Engineer: The target is small ribosomal subunit protein uS10c: MKIRLQIKAYDYRLMNQVCDKICSIVTLTNANLKGPVPLPTRRKIYCVLRSPHVNKDAREHFEIKTYKRLIDIQNSSLQTIDSLKQLNLPAGIDLCVNFI

The starting nanobody, numbered sequentially along its chain, is: EVQLQASGGGFVQPGGSLRLSCAASGATANAYLSGWFRQAPGKEREFVSAIFPDGSGQHYYADSVKGRFTISRDNSKNTVYLQMNSLRAEDTATYYCAWILKPSPFRFKRYWGQGTQVTVSS

Analyst: All structures and outcomes here are computed predictions, with no laboratory measurement behind them.

Engineer: The binder's Gln58, in CDR2, rests against target Leu87 and Asn88. Is Q58E harmful or helpful?

Analyst: Harmful, the prediction says. Glu58 forms a salt bridge with target Lys21 and a hydrogen bond to the Asn88 backbone. But binder Asp54 loses its own bridge to Lys21, and binder Phe52 leaves target Leu87, so the new charge may only displace an existing partner.

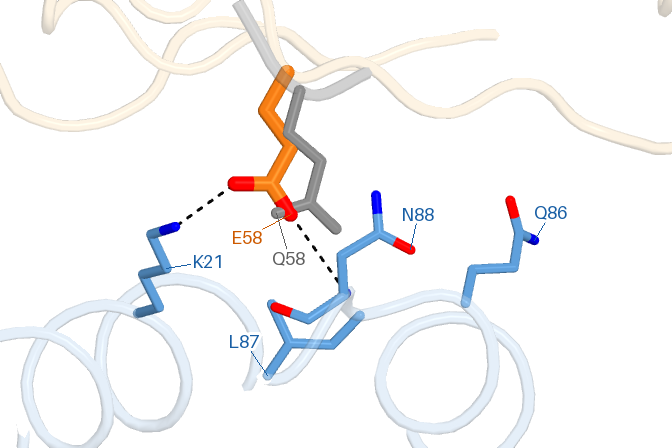
Q58E near target Lys21, Leu87 and Asn88, with the old side chain gray, the new one orange and target residues blue. Throughout, dashed lines are the polar contacts of just the one model drawn; the text follows the consensus of the predictions, so the two can differ.

Engineer: Binder Ile100, in CDR3, lies against Ser24, Thr27 and Leu28 on a target helix. I100V: keep or toss?

Analyst: Keep; predicted binding improves, and this becomes the parent sequence. Valine touches the same residues, and the backbone of binder Tyr61 gains a hydrogen bond to target Gln86. The smaller side chain may let the binder settle slightly differently.

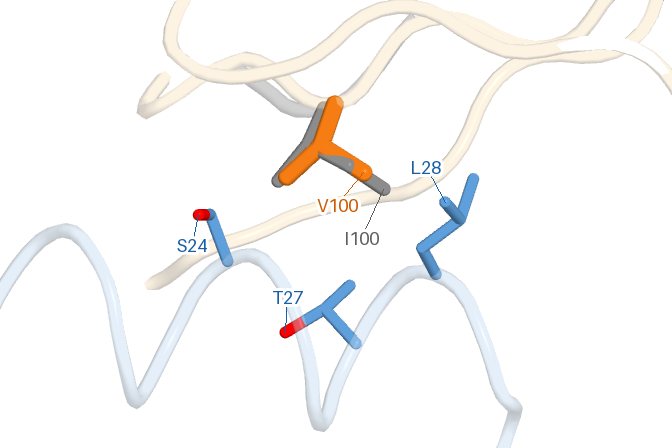
I100V beside target Ser24, Thr27 and Leu28.

Engineer: Binder Pro53 and Pro103 have no steady target contact, while Gln58 touches target Leu87, Asn88 and the Gln86 backbone. Claim: P53R+Q58E+P103I beats the parent sequence. Agree or disagree?

Analyst: Agree, it is predicted to bind better, and all three substitutions carry forward. Glu58 again engages target Lys21 and Asn88, and binder Tyr32 gains contacts with Lys21 and Ser24. Arg53 and Ile103 make no steady contact. Replacing the prolines might relax the loops, but no single substitution can take the credit.

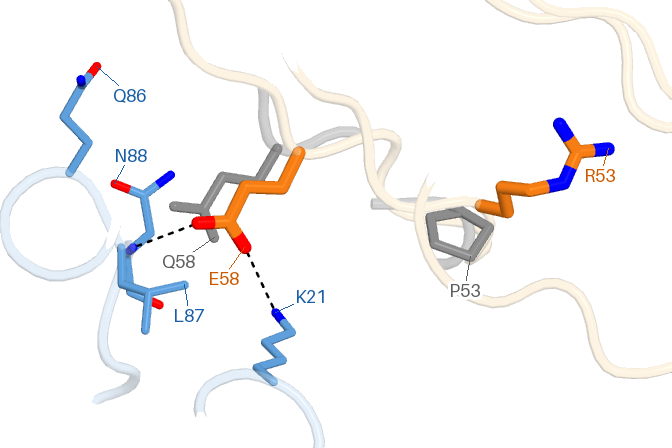
Q58E and P53R, with target Lys21, Gln86, Leu87 and Asn88.

Engineer: Binder Ala50 grazes target Leu28, Arg107 hydrogen-bonds to the target's Gly35 backbone, and Phe108 covers target Asp20, Cys23, Ser24 and Thr27. Does A50T+R107F+F108I hurt or help?

Analyst: It hurts predicted binding badly. No reliable bound arrangement emerges, so there are no new contacts to read. Losing Phe108's broad ring is one possible cause.

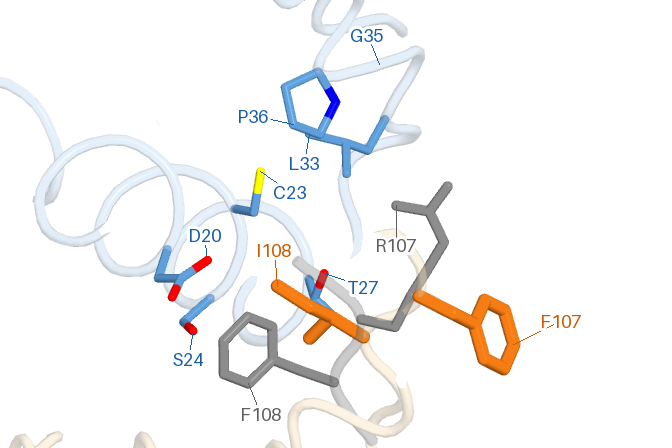
F108I and R107F, with target Asp20, Cys23, Ser24, Thr27 and Gly35.

Engineer: Binder Ala50 brushes target Leu28, and Pro105 brushes target Asp20. Arg110 touches and hydrogen-bonds to target Asn30 and Leu28, the latter through its backbone. Keep or toss A50L+P105R+R110G?

Analyst: Toss; modelled binding worsens. Leu50 gains packing against target Ile25 and Leu28, but Arg105 and Gly110 hardly reach the target. The added nonpolar contact may not repay the loss of Arg110's bonds and of binder Tyr32's hold on target Lys21.

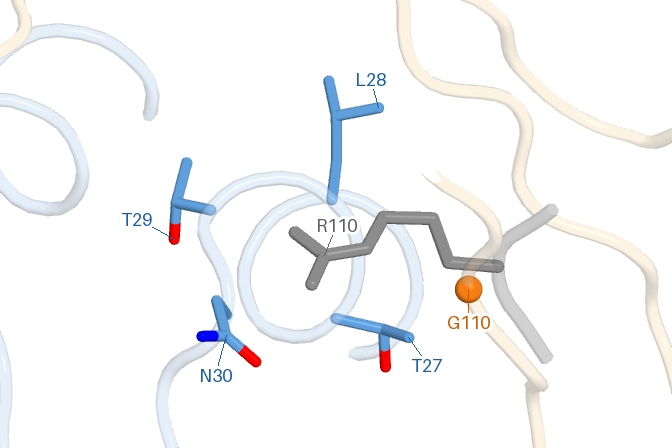
R110G beside target Thr27, Leu28, Thr29 and Asn30.

Engineer: Binder Asp54 now only skims target Lys21. Phe106 sits against target Asn16, Cys19, Asp20 and Pro36, and Phe108 lies along the same helix. I claim D54W+F106E+F108Q improves on the parent sequence.

Analyst: I disagree; it is predicted to bind far worse. Trp54 and Glu106 find no steady contact, though Gln108 hydrogen-bonds to the backbone at target Asp20 and Ser24. Polar groups probably replace the rings' packing poorly, and Asp20 may repel Glu106.

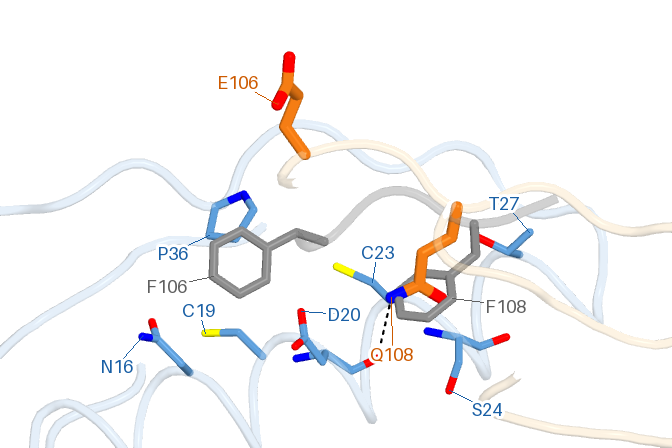
F108Q and F106E, with target Asn16, Cys19, Asp20, Cys23, Ser24 and Pro36.

Engineer: Binder Leu33, in CDR1, nestles against target Ser24, Ile25 and Leu28. Is L33W harmful or helpful?

Analyst: Harmful, going by the prediction. Tryptophan keeps those partners, reaches target Lys21 and Leu87, and hydrogen-bonds to Ser24. However, binder Tyr32 loses Lys21, and binder Phe47 loses its backbone bond to target Gln79. The bulky ring seems to gain contacts at other residues' expense.

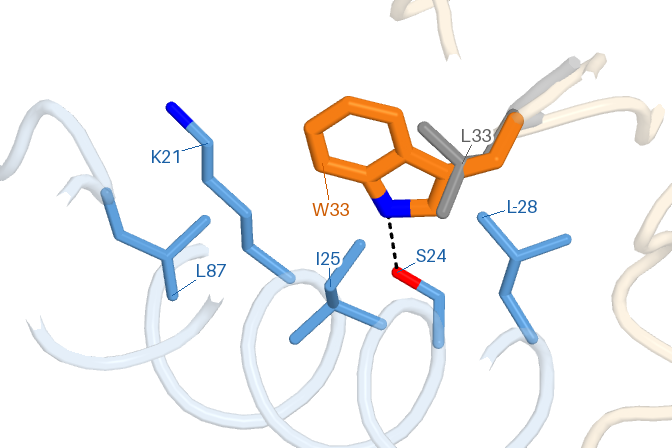
L33W among target Lys21, Ser24, Ile25, Leu28 and Leu87.

Engineer: Binder Pro105 is barely in reach of target Asp20, Phe108 covers the helix around target Cys23, and Arg110 bonds to target Leu28 and Asn30. P105L+F108S+R110Y: keep or toss?

Analyst: Toss; the prediction is far worse and gives no trustworthy complex. Serine likely leaves much of Phe108's patch uncovered, though the other substitutions may contribute.

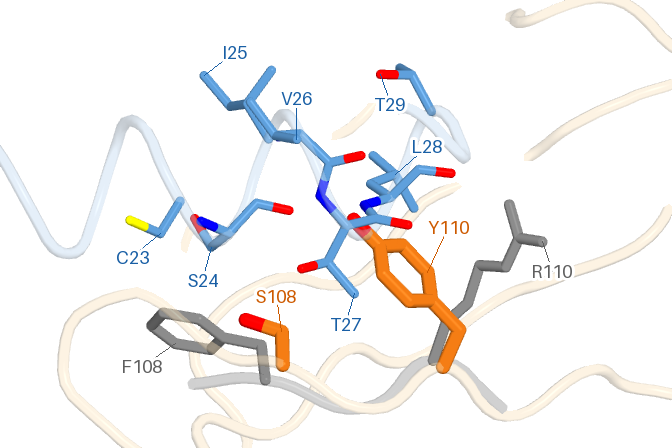
R110Y and F108S laid onto the parent sequence's pose, with target Cys23, Ser24, Thr27 and Leu28.

Engineer: Binder Glu58 holds target Lys21 and Asn88, Ala98 grazes target Leu28, and Arg110 holds Leu28 and Asn30. Claim: E58S+A98I+R110S is the better binder. Agree?

Analyst: No, predicted binding is about equal, so the parent sequence stays. Ser58 has no steady contact and Ser110 only brushes target Thr27, while Ile98 packs against Leu28. Either that packing compensates, or the lost polar bonds contribute little.

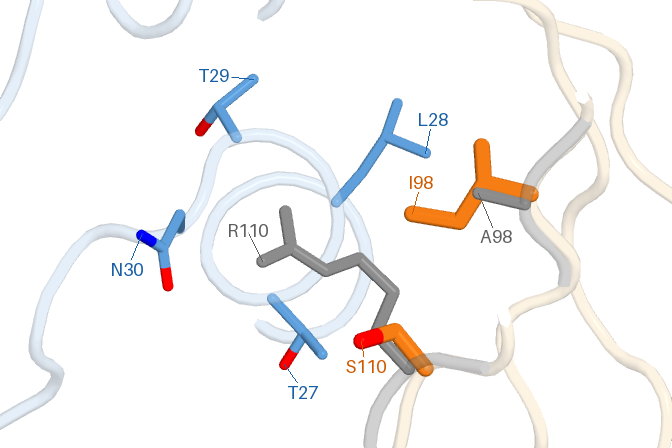
R110S and A98I, with target Thr27, Leu28, Thr29 and Asn30.

Engineer: Binder Leu33 and Val100 both touch target Ser24 and Leu28, and Lys109 skims target Thr27. Harmful or helpful: L33I+V100I+K109P?

Analyst: Very harmful, as modelled, with no dependable docking. Proline could distort CDR3, or isoleucine's branching could fit poorly at position 33, but there are no contacts to decide between them.

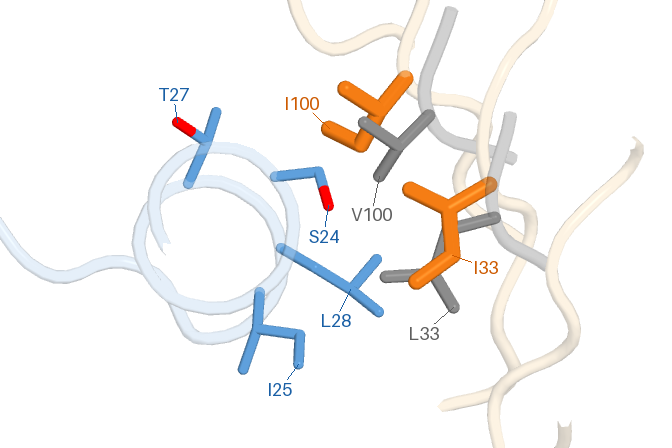
V100I and L33I, with target Ser24, Ile25, Thr27 and Leu28.

Engineer: Binder Val100 contacts target Ser24, Thr27 and Leu28. Keep or toss V100I alone?

Analyst: Either; predicted binding is essentially unaffected, and valine stays. Isoleucine meets the same residues. Valine's earlier advantage apparently depends on the surrounding sequence, and this substitution alone doesn't explain the previous variant's drop.

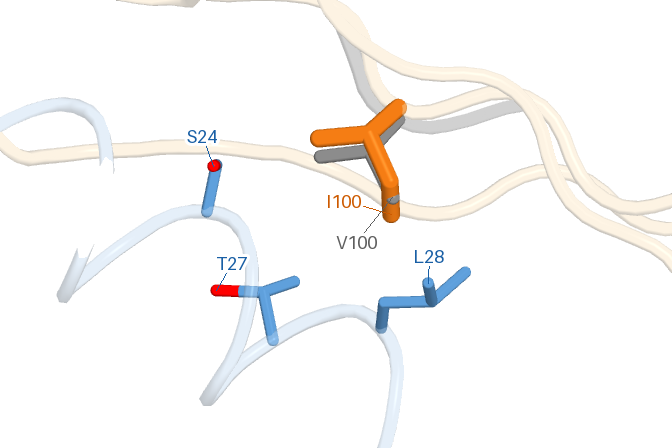
V100I against target Ser24, Thr27 and Leu28.

Engineer: Binder Leu33 touches target Ser24, Ile25 and Leu28, Glu58 pairs with target Lys21, and Phe106 spans target Asn16 to Pro36. Claim: L33F+E58I+F106N outperforms the parent sequence.

Analyst: Disagree; computed binding is much worse. Phe33 keeps leucine's partners, but Ile58 hardly touches Lys21, and Asn106 retains only Pro36. Since an earlier variant tolerates losing Glu58, I suspect the lost packing at 106, without being able to isolate it.

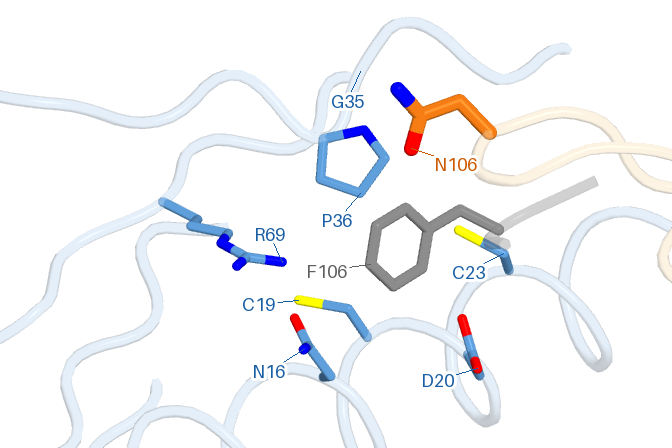
F106N near target Asn16, Cys19, Asp20 and Pro36.

Engineer: Binder Phe108 lies across target Asp20, Cys23, Ser24 and Thr27. Is F108N harmful or helpful?

Analyst: Strongly harmful in the prediction. Asparagine hydrogen-bonds to the Cys23 backbone but keeps packing only with Thr27, and binder Phe106 loses its backbone bond to Asp20. This lone substitution suggests the patch needs broad nonpolar cover more than a hydrogen bond.

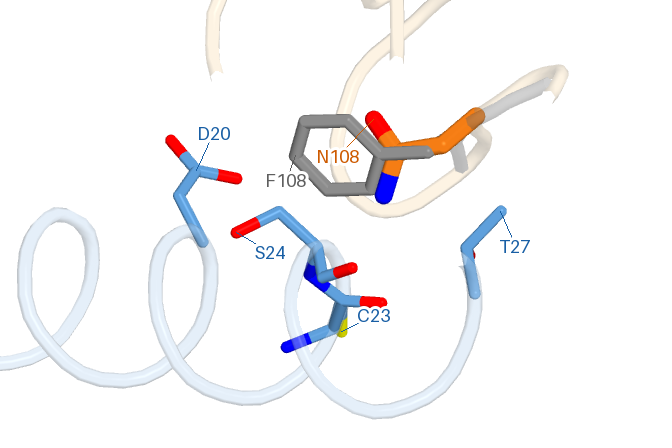
F108N beside target Asp20, Cys23, Ser24 and Thr27.

Engineer: Binder Leu33 and Val100 share target Ser24 and Leu28, and Pro105 grazes target Asp20. L33I+V100I+P105L: keep or toss?

Analyst: Toss; expected binding falls sharply. Ile33 loses target Ile25 and Leu28, Ile100 loses Ser24, and Leu105 touches Asn16. Binder Asp63 also comes near the like charge of target Asp82. With V100I neutral alone, poor fit at 33 is plausible, though P105L may matter too.

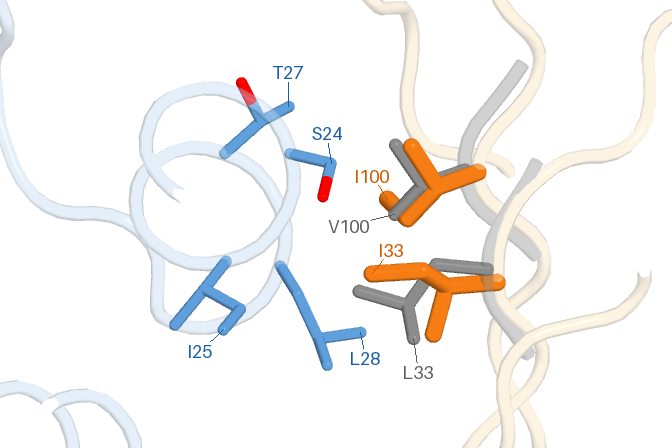
V100I and L33I beside target Ser24, Ile25, Thr27 and Leu28.

Engineer: Binder Leu33 and Val100 press on the target helix around Leu28, and Phe106 presses on it near Cys19. Claim: L33S+V100M+F106R binds better. Agree or disagree?

Analyst: Disagree; it is predicted to be far worse, with no convincing bound structure. Making two nonpolar contact residues polar probably removes too much packing, though each substitution's share is unknown.

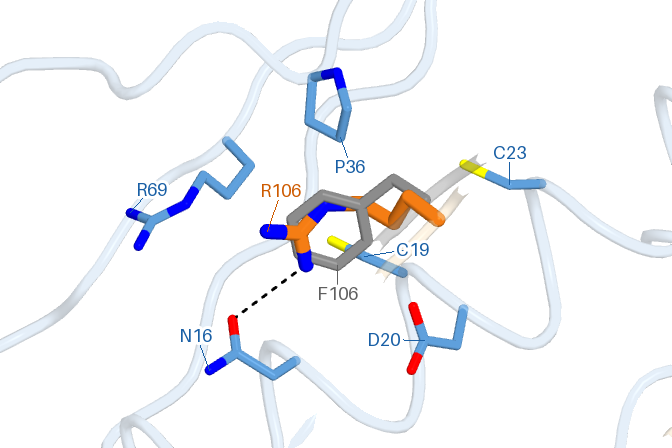
F106R with target Asn16, Cys19, Asp20, Pro36 and Arg69.

Engineer: Binder Pro105 skims target Asp20, Phe108 covers target Cys23 and its neighbours, and Arg110 bonds to target Leu28 and Asn30. Does P105R+F108I+R110P hurt or help?

Analyst: It hurts greatly in the prediction, and the binder's placement is uncertain. Isoleucine may lack the ring's reach, and moving a proline from 105 to 110 could reshape CDR3.

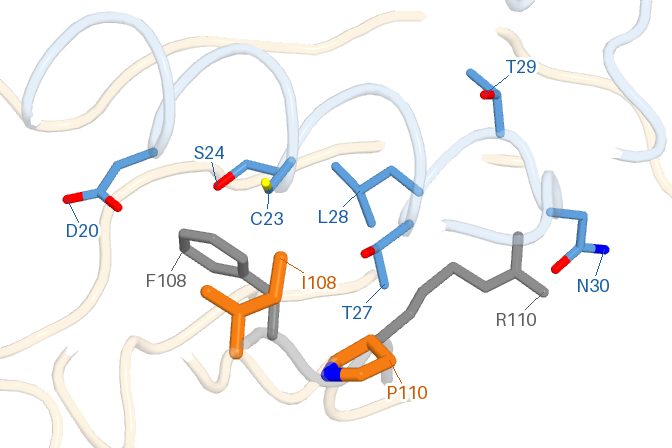
F108I and R110P, with target Asp20, Cys23, Thr27, Leu28 and Asn30.

Engineer: Binder Glu58 bridges to target Lys21, Phe106 rests on target Cys19 and Pro36, and Arg110 reaches target Asn30. Keep or toss E58T+F106Y+R110Y?

Analyst: Toss; modelled binding is far worse, without a credible complex. Serines at 58 and 110 are tolerated alongside A98I, so tyrosine's hydroxyl at 106 or its bulk at 110 may be responsible. That remains a guess.

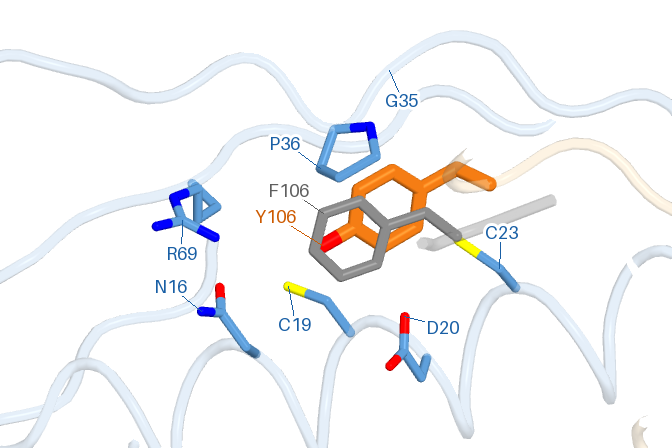
F106Y near target Asn16, Cys19, Asp20 and Pro36.

Engineer: Binder Phe108 contacts target Asp20, Cys23, Ser24 and Thr27. Claim: F108H is better than the parent sequence.

Analyst: Disagree; it is predicted to bind worse, though the drop is smaller than with asparagine. Histidine still packs against Cys23, Ser24 and Thr27 and hydrogen-bonds to Asp20, but binder bonds to target Gly35, Gln79 and Ser83 disappear. A ring seems to preserve some of the fit, with the larger, less polar one preferred.

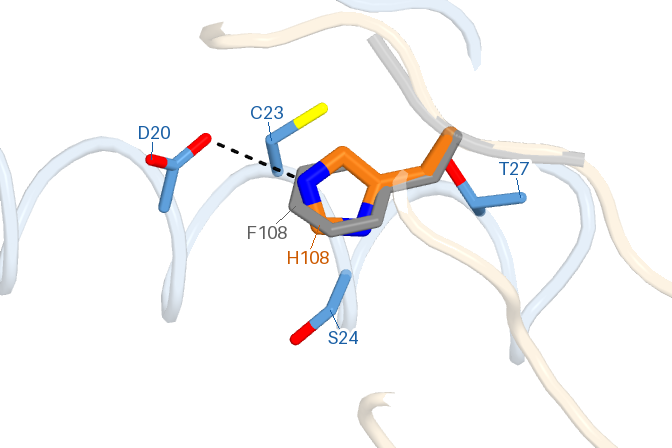
F108H against target Asp20, Cys23, Ser24 and Thr27.

Engineer: Binder Leu33 meets target Ser24, Ile25 and Leu28, Phe106 meets target Asn16, Cys19, Asp20 and Pro36, and Lys109 brushes target Thr27. Is L33M+F106H+K109E harmful or helpful?

Analyst: Very harmful, by prediction. Met33 keeps leucine's partners, Glu109 still brushes Thr27, and His106 keeps most packing while hydrogen-bonding to target Asp20 and Arg69. Bonds to target Gly35 and Ser83 are lost, but the contacts don't explain so large a drop.

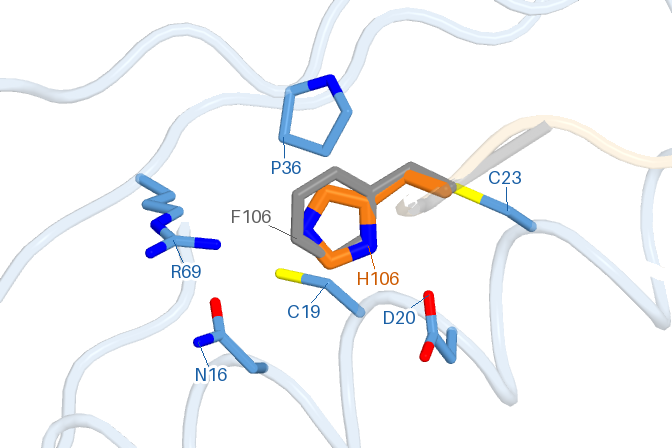
F106H with target Asn16, Cys19, Asp20, Pro36 and Arg69.

Engineer: Which design is best overall?

Analyst: The one carrying P53R+Q58E+I100V+P103I. It is predicted to bind far better than the start, with a confidently modelled interface. Its sequence is: EVQLQASGGGFVQPGGSLRLSCAASGATANAYLSGWFRQAPGKEREFVSAIFRDGSGEHYYADSVKGRFTISRDNSKNTVYLQMNSLRAEDTATYYCAWVLKISPFRFKRYWGQGTQVTVSS

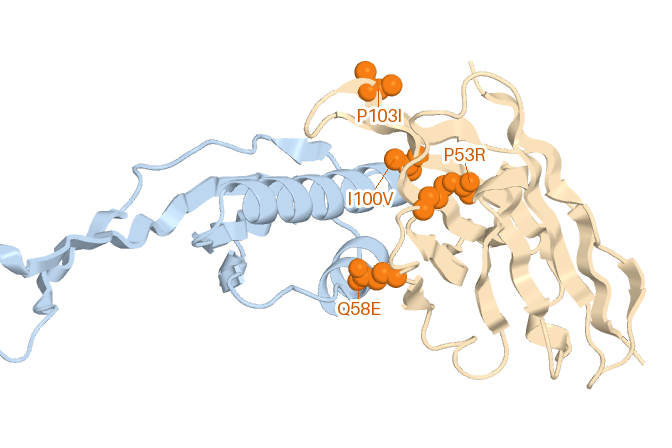
The final complex, with the target pale blue, the binder pale orange and side chains that differ from the start as orange spheres.

Engineer: What does this target want from a binder?

Analyst: The predictions favor well-fitted nonpolar side chains along the target helix from Asn16 to Leu28. On the binder, that means phenylalanine at 108 over target Cys23, leucine at 33 against target Ile25 and Leu28, and valine or isoleucine at 100. Phenylalanine also looks preferred at 106, though it is only ever replaced in combinations. Binder Tyr32, Phe37 and Phe52 add packing, while Phe47, Tyr60 and Tyr61 hold target Gln79, Ser83 and Gln86.

Around that core, binder Lys102 pairs with target Asp20, Glu58 with target Lys21, and Arg110 bonds to target Leu28 and Asn30. Glu58 and Arg110 appear replaceable when Ile98 is present. The predictions argue against smaller or polar replacements for the CDR3 phenylalanines, against tryptophan at 33, and against adding hydrogen bonds at the cost of existing packing.